# Editing a minibinder against a DUF4468 domain-containing protein

The target is a DUF4468 domain-containing protein from Alphaproteobacteria.

Target sequence: MFIFSANAEDNKEYIVTGSDITETKTFELENKSKFSSFTVNGSWTDNFGNYGFNKCMGIINKNLKNVELYFMCEREDKNGFKIWSINKRKSGIQNSGVGSFEIVDATIPKKELFIGKKCTYAVKYLKETNFYKSKCKISEELSKVFEKMALVK

Starting minibinder: MAFDVYDPDATPEERRLRERAFEVYIQIEGGYEELADALAAAGVEELREMLELLERFLAELRRRRQ

Folding the sequences together gives this model.
């Protein structure tokens, strides 16, 4: 008997698509390493019919072989509900294209079902514009929360 | 939301590899956090090898569904 099968509760998908515009400020050091700060603003939709805006801020520390990235994002839906997430990453190149993030807080109903969840993302670039998709595995109970949120006017 | 930031210094190969990573990601059902993290951490050589294996695997799955 293994606990994994007993947790079929996370058998639904929460999918978000969106696009963002990024603004970056960078120091380049004599040794060619770079330190950057950035801000992001964008819009998103999900697979339940919700939509809204998001904003992010963070830093990138890059040397010849390593990139360390740390940032937080806030998503706000059409009704004012908010979700906060964080990404910390160490990688060999700056444009990872695929990765993960963690939900750290929210104002949605039954937020305890979402906080602590790790989700994945993929992103494509057109210059400073990002086009992305993210996926979280969620419980049926949480999926009903997102369904109800989409119906509220 | 952008959990990644455009790199104007990326080589054409790096950009192409990351576009391939995106295409692999959208074909995988569910979220595979460990796989996503491994792809994110990979350098160019490792990423190339991983994507070749994943793309071959996905092509085989597609053939089985026919």
């Amino acid at each position: 008997m293994f606990i994994f099968s007993a947790n079929a509760e996370d058998n639904k998908e929460y999918i978000v698509t969106g696009s963002d515009i990024t603004e970056t400020k960078t120091f380049e050091l004599e040794n060619k390493s770079k330190f950057s700060s950035f801000t992001v603003n964008g819009s998103w939709t999900d697979n339940f019919g919700n939509y809204g805006f998001n904003k992010c801020m963070g830093i990138i520390n890059k040397n010849l072989k390593n990139v360390e990235l740390y940032f937080m994002c806030e998503r706000e839906d059409k009704n004012g509900f908010k979700i906060w997430s964080i990404n910390k990453r160490k990688s060999g190149i700056q444009n990872s294209g695929v990765g993960s993030f963690e939900i750290v807080d929210a104002t949605i109903p039954k937020k305890e079902l979402f906080i602590g969840k790790k989700c994945t993302y993929a992103v494509k670039y057109l210059k400073e514009t990002n086009f992305y998709k993210s996926k979280c595995k969620i419980s049926e109970e949480l999926s009903k929360v997102f369904e109800k949120m989409a119906l509220v006017k | 939301m952008a959990f990644d930031v455009y790199d104007p210094d990326a080589t054409p190969e790096e950009r192409r590899l990351r576009e391939r990573a995106f295409e692999v990601y959208i074909q995988i059902e569910g979220g595979y956090e460990e796989l996503a993290d491994a792809l994110a951490a990979a350098g160019v050589e490792e990423l190339r090898e991983m994507l070749e294996l994943l793309e071959r695997f996905l092509a085989e799955l597609r053939r089985r569904r026919q």

All structures and binding effects here are computed, and would need confirming by experiment.

## 1. D4S/D37T

Is complex formation with the target favoured or disfavoured by D4S/D37T? Disfavoured, the prediction says.

In the parent, here the starting design, D4 sits in the N-terminal loop. It forms a salt bridge with target R89 and hydrogen-bonds to target S96, G97 and Y125. Binder D37, in helix 2, pairs with target K118. Serine and threonine cannot replace those negative charges, a plausible cause of the loss, but the candidate cannot be placed reliably enough to read new contacts. The parent stays.

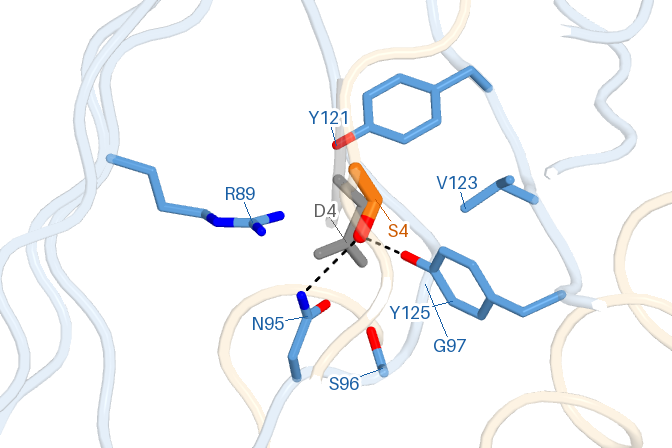
D4S amid target R89, N95, S96, G97 and Y125, with the old side chain gray, the new one orange and target residues blue. These views use one predicted model apiece and draw its polar contacts as dashes; the text counts only contacts that most of the models share.

## 2. Y25W/A38V

Any binding penalty from Y25W/A38V? None is predicted; it's a large bonus.

Binder position 25, in helix 1, lies against target V98, T120 and A122. Tryptophan keeps these contacts and a hydrogen bond to T120, though it gives up others that tyrosine makes. Neighbouring binder I26 gains a backbone hydrogen bond to target K135. Position 38, in helix 2, has no lasting target contact before or after. The broader ring may cover this patch better, although the edits are not separated. Both are carried forward in the new parent.

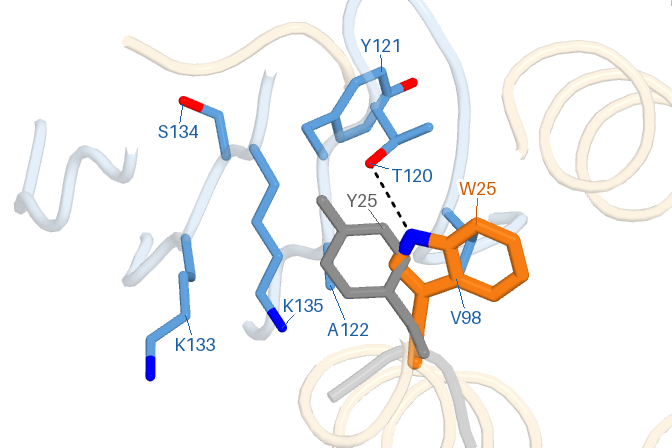
Y25W beside target V98, T120, A122 and K135.

## 3. A2V/F3H

What's the verdict on A2V/F3H? Unfavourable, with much weaker predicted binding.

Both edits fall in the binder's N-terminal loop. F3 nestles among target F71, C73, F101 and Y121. Histidine stays in that pocket and hydrogen-bonds to target S85, but loses Y121. Binder V2 trades alanine's contact with target V40 for V123, N130 and Y132, while D4 loses its bonds to the backbone of target S96 and G97. A polar ring may suit the greasy pocket poorly, or valine may displace the loop. Neither edit is kept.

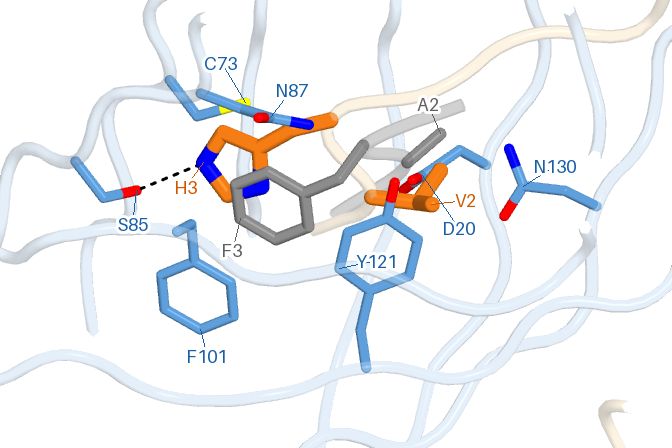
F3H and A2V among target D20, C73, S85, N87, F101, Y121 and N130.

## 4. Y6F/E33D

Does Y6F/E33D favour or disfavour the complex? It strongly disfavours it in the model.

The parent's Y6, in the N-terminal loop, rests against target Y125 and K127, and its E33, in helix 2, lies along target S100 and K118 to T120. One edit removes a hydroxyl and the other shortens an acid. Modest as they look, they leave no trustworthy binding arrangement, so contacts cannot show which matters. The parent stands.

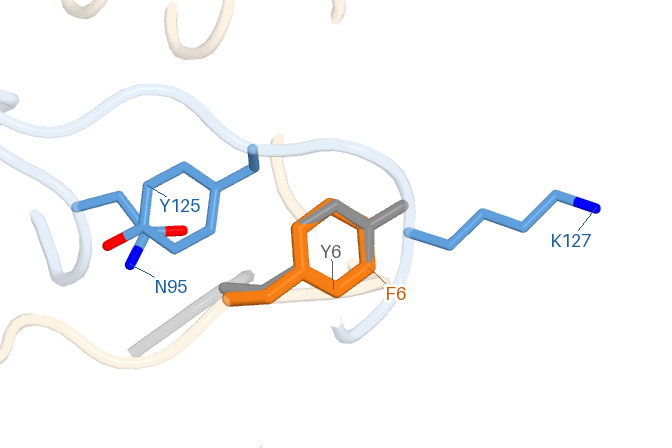
Y6F near target N95, Y125 and K127.

## 5. F3R/Y6L

Does F3R/Y6L carry a binding penalty? Yes, a large one is predicted.

Arginine brings a charge to the binder position that faces target F71, F101 and Y121, while leucine removes the ring lying against target Y125 and K127. Burying a charge among aromatic side chains is probably costly, but the candidate's placement is uncertain and either edit could contribute. Both are dropped.

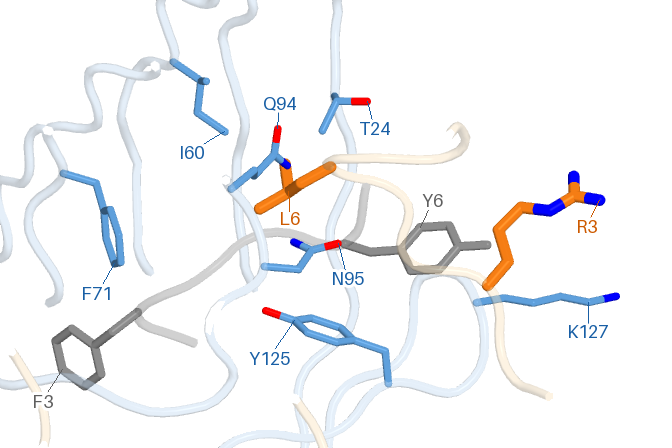
F3R and Y6L, with the candidate laid onto the parent's pose, near target I60, F71, Y125 and K127.

## 6. A2V/L54R

How does A2V/L54R fare? Unfavourably: computed binding is far weaker.

Binder A2 touches target V40 and bonds through its backbone to target D20. Binder L54, in helix 3, has no regular target contact, and the model offers no dependable position for the edited binder. A second setback involving A2V hints that a branched residue fits badly there, though arginine could also disturb the binder's own helix packing. The parent is unchanged.

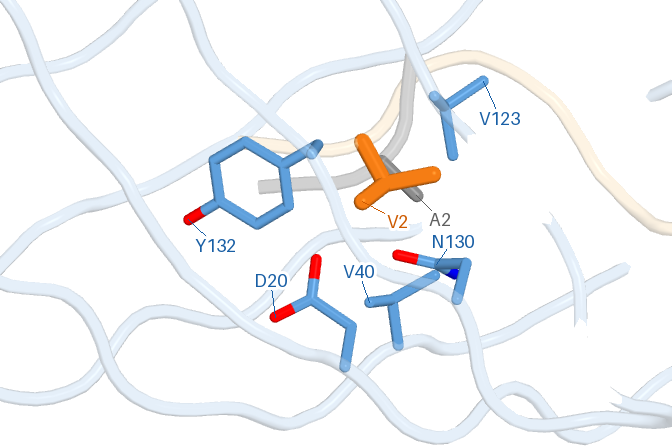
A2V beside target D20, V40, V123, N130 and Y132.

## 7. A40D/E46S

Is complex formation favoured or disfavoured by A40D/E46S? Favoured, according to the prediction.

Binder A40, in helix 2, only grazes the target around V98 and G99, whereas aspartate hydrogen-bonds to target S100. Loop position 46 goes from no lasting contact to brushing target I93. The binder also shifts: its E19 comes against target K124, and its M1 and A2 give up backbone bonds to target Y132 and D20. The new bond to S100 may help, but cannot be separated from the shift or the other edit. This candidate becomes the parent.

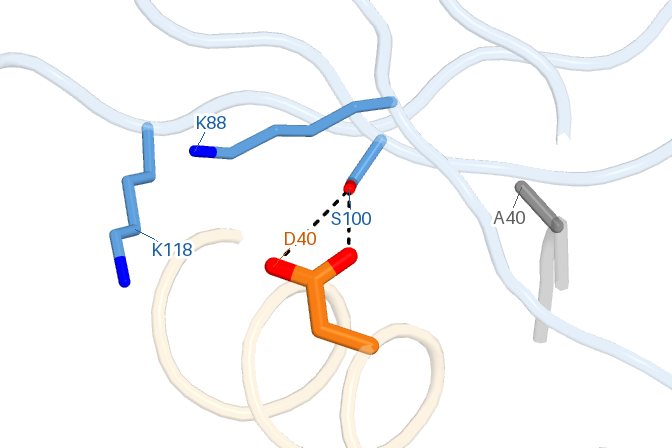
A40D near target K88, S100 and K118, with the old binder laid onto the new pose.

## 8. A10E/L39I

Any binding penalty from A10E/L39I? None is expected, and no bonus either.

Binder E10, in the N-terminal loop, gains a hydrogen bond to target N95 that alanine lacks, while binder V5 and D7 lose their contacts with that same residue. In helix 2, L39 touches target V98 and G99, and isoleucine keeps only G99. Gains and losses may simply cancel. The parent is retained.

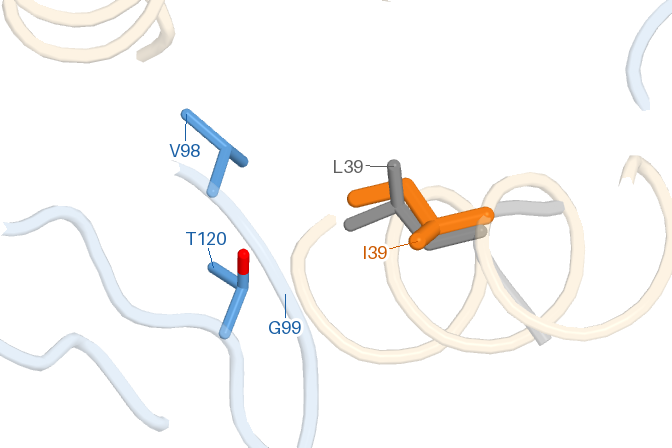
L39I next to target V98, G99 and T120.

## 9. E29D/L39I

What's the verdict on E29D/L39I? Unfavourable, with a large drop in predicted binding.

Binder E29, in the loop before helix 2, makes no persistent target contact. Aspartate forms a salt bridge with target K135, but also approaches the like-charged target E13. Binder I39 keeps target V98 and loses G99, and binder E19 parts from target K124. Repulsion may contribute in this particular arrangement, but the contacts do not account for so large a drop. Neither edit is adopted.

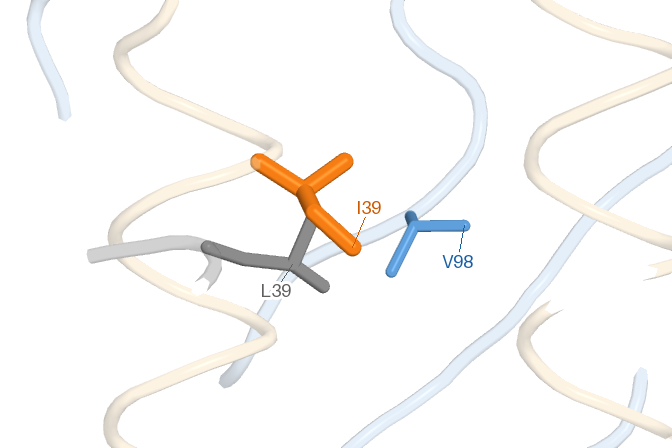
L39I beside target V98, with the old binder laid onto the new pose.

## 10. E19D/E29D

Is the complex favoured or disfavoured by E19D/E29D? Neither; predicted formation is essentially unaffected.

Binder E19, in helix 1, forms a salt bridge with target K124, which the shorter aspartate scarcely reaches. That bridge therefore seems dispensable. Binder D29 only skims target E13 and K137 this time, suggesting that E29D is not harmful in every setting. The parent stays.

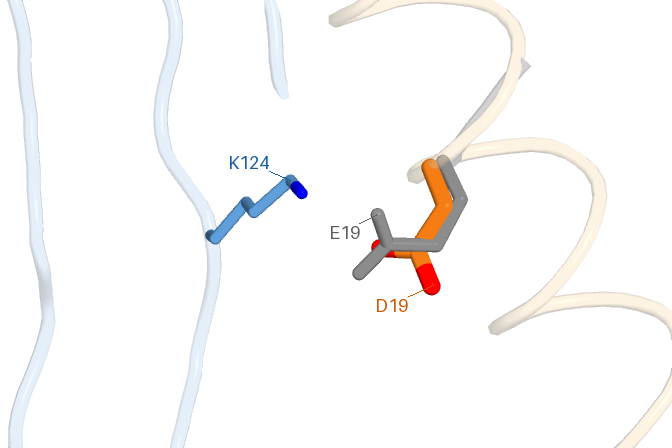
E19D and target K124.

## 11. I26E/E29D

Is there a binding penalty for I26E/E29D? The model finds none, and no bonus.

Binder I26, in helix 1, leans on target K133. Glutamate turns this into a salt bridge and preserves the backbone bond to target K135. Binder D29 again makes only glancing contact, and E19 loses its bridge to target K124. Surface charge pairs often gain little over contact with water, which may explain the even result. Nothing is carried forward.

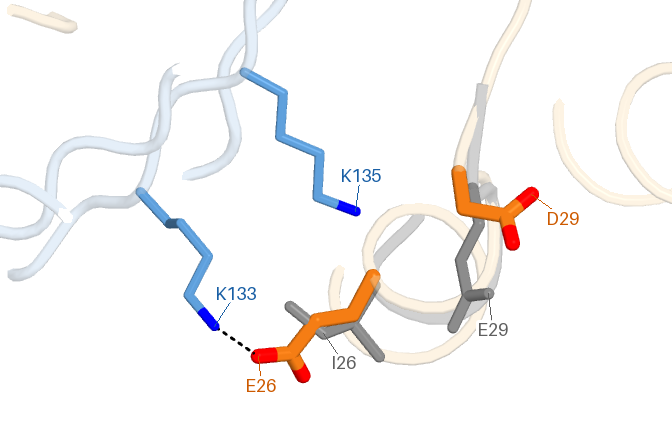
I26E and E29D near target K133 and K135.

## 12. I26E/L39I

And the verdict on I26E/L39I? Neutral. Predicted binding is about the same.

Binder E26 again pairs with target K133 as binder E19 lets go of target K124, and binder I39 holds target G99 but not V98. L39I and E29D have now each appeared in neutral candidates, so the setback in candidate 9 seems particular to their combination. The parent remains.

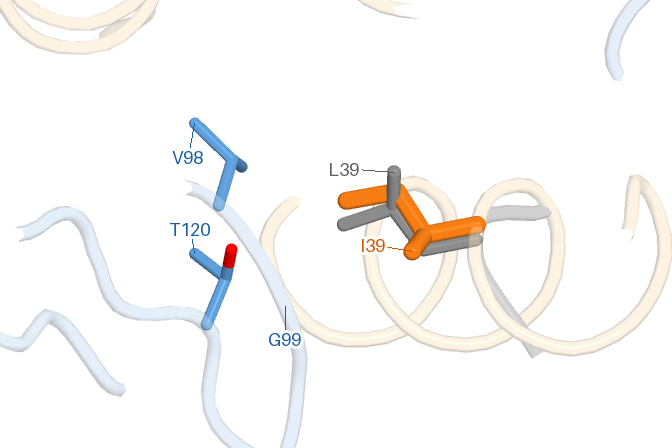
L39I alongside target V98, G99 and T120.

## 13. Y6F/V38A

Does Y6F/V38A favour or disfavour complex formation? Neither, by the computed estimate.

Binder F6 lies against target Y125, K127 and E128 just as tyrosine does, so the hydroxyl appears unnecessary in this parent. Binder position 38 now touches target F2, and does so as either valine or alanine. The result casts suspicion on E33D in candidate 4 and points to Y25W in candidate 2, though both had different parents. The edits are not kept.

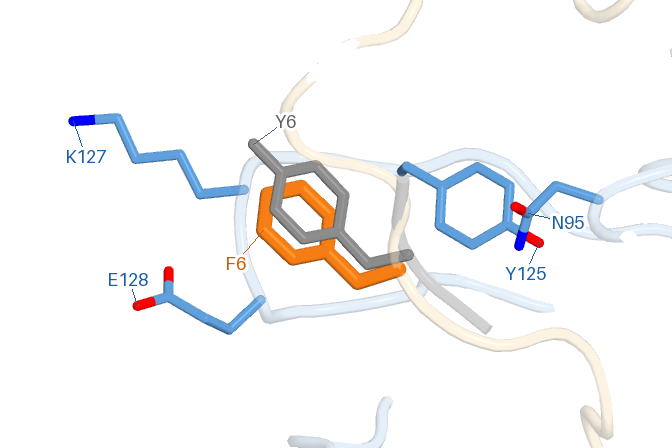
Y6F among target N95, Y125, K127 and E128.

## 14. W25F/F57Y

Any binding penalty from W25F/F57Y? Yes, the model predicts one.

Binder W25 spans the target from V98 and T120 across to K133 and S134. The smaller phenylalanine loses V98, K133 and S134, and has no ring NH to hydrogen-bond with T120. In helix 3, binder F57 meets target F2 and F4, contacts that tyrosine fails to hold. Both edits reduce nonpolar contact, so either could explain the loss. The parent stands.

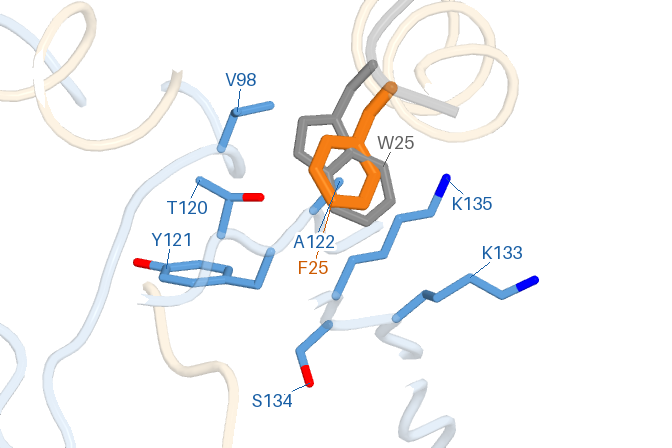
W25F against target V98, T120, A122, K133, S134 and K135.

## 15. E19N/F22Y

What's the verdict on E19N/F22Y? Neutral, with little change in modelled binding.

Both edits are in helix 1. Binder N19 loses the salt bridge to target K124, further evidence that this pair adds little. Binder Y22 covers target A122, V123 and K124 as phenylalanine does, so there appears to be room for a hydroxyl but no reward for it. The parent is kept.

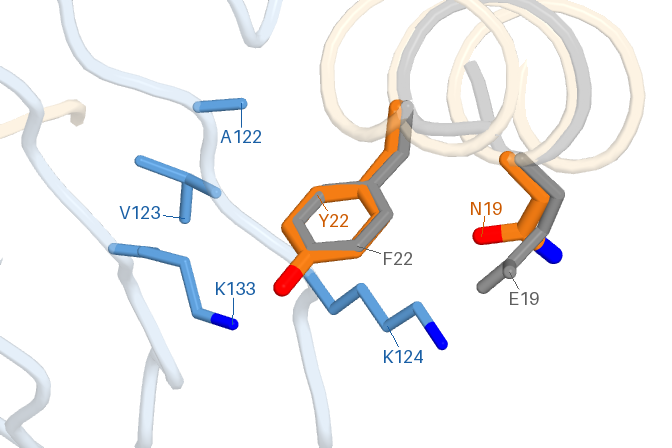
F22Y and E19N near target A122, V123, K124 and K133.

## 16. V5A/A36R

Is complex formation favoured or disfavoured by V5A/A36R? Strongly disfavoured, in the prediction.

Binder V5, in the N-terminal loop, touches target I60; alanine loses this and meets target F38 instead. In helix 2, A36 hardly contacts the target. Arginine hydrogen-bonds to target S100 but puts a positive charge beside target K118, whose salt bridge with binder D37 disappears. Repulsion and lost nonpolar contact are both plausible causes. Neither edit is carried forward.

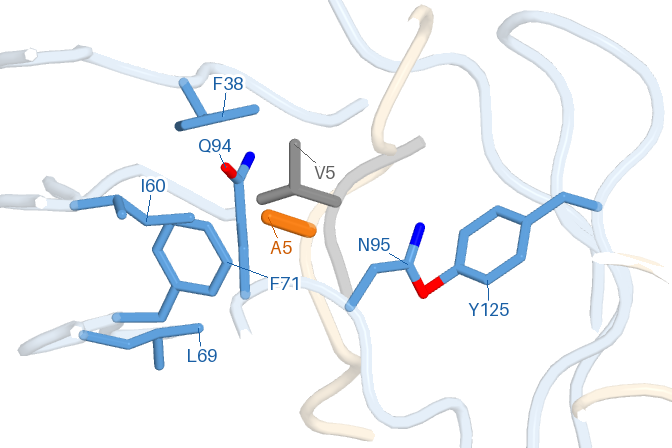
V5A among target F38, I60, L69, F71, N95 and Y125.

## What does this target want from a binder?

The best design is candidate 7, carrying Y25W/A38V/A40D/E46S. Its modelled interface is confident, and it is predicted to bind far better than the starting design.

Final sequence: MAFDVYDPDATPEERRLRERAFEVWIQIEGGYEELADVLDAAGVESLREMLELLERFLAELRRRRQ

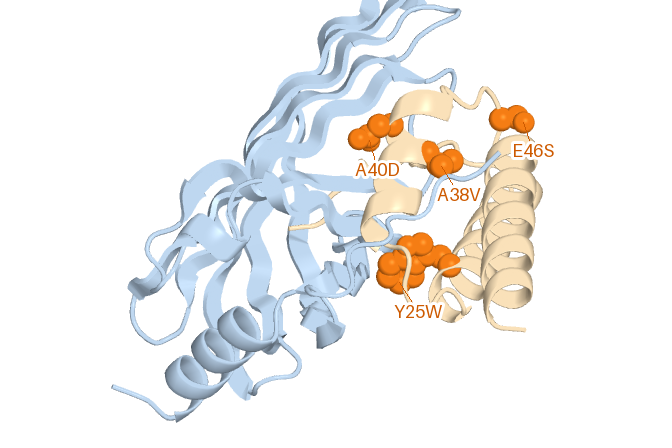
The whole final complex, with the target pale blue, the binder pale orange and side chains that differ from the start as orange spheres.

Because the edits come in pairs, preferences at single positions are inferences. In the binder's N-terminal loop, the predictions favour a small A2, a nonpolar ring at 3 against target V40 and F71, an acid at 4 for target R89, and valine at 5 against target I60. Either aromatic ring tried at position 6 appears to serve.

In helix 1, they favour tryptophan at 25, spread over target V98, T120 and A122, with phenylalanine or tyrosine at 22. Helix 2 does best with acids: E33 and D37 facing target K117 and K118, and D40 bonding to target S100. In helix 3, F57 supplies a nonpolar ring for target F2 and F4.

The predictions argue against polar or charged replacements for binder F3, removing the acids at 4 and 37, shrinking W25, placing a positive charge near target K118, and combining E29D with L39I. Salt bridges from binder positions 19 and 26 appear optional.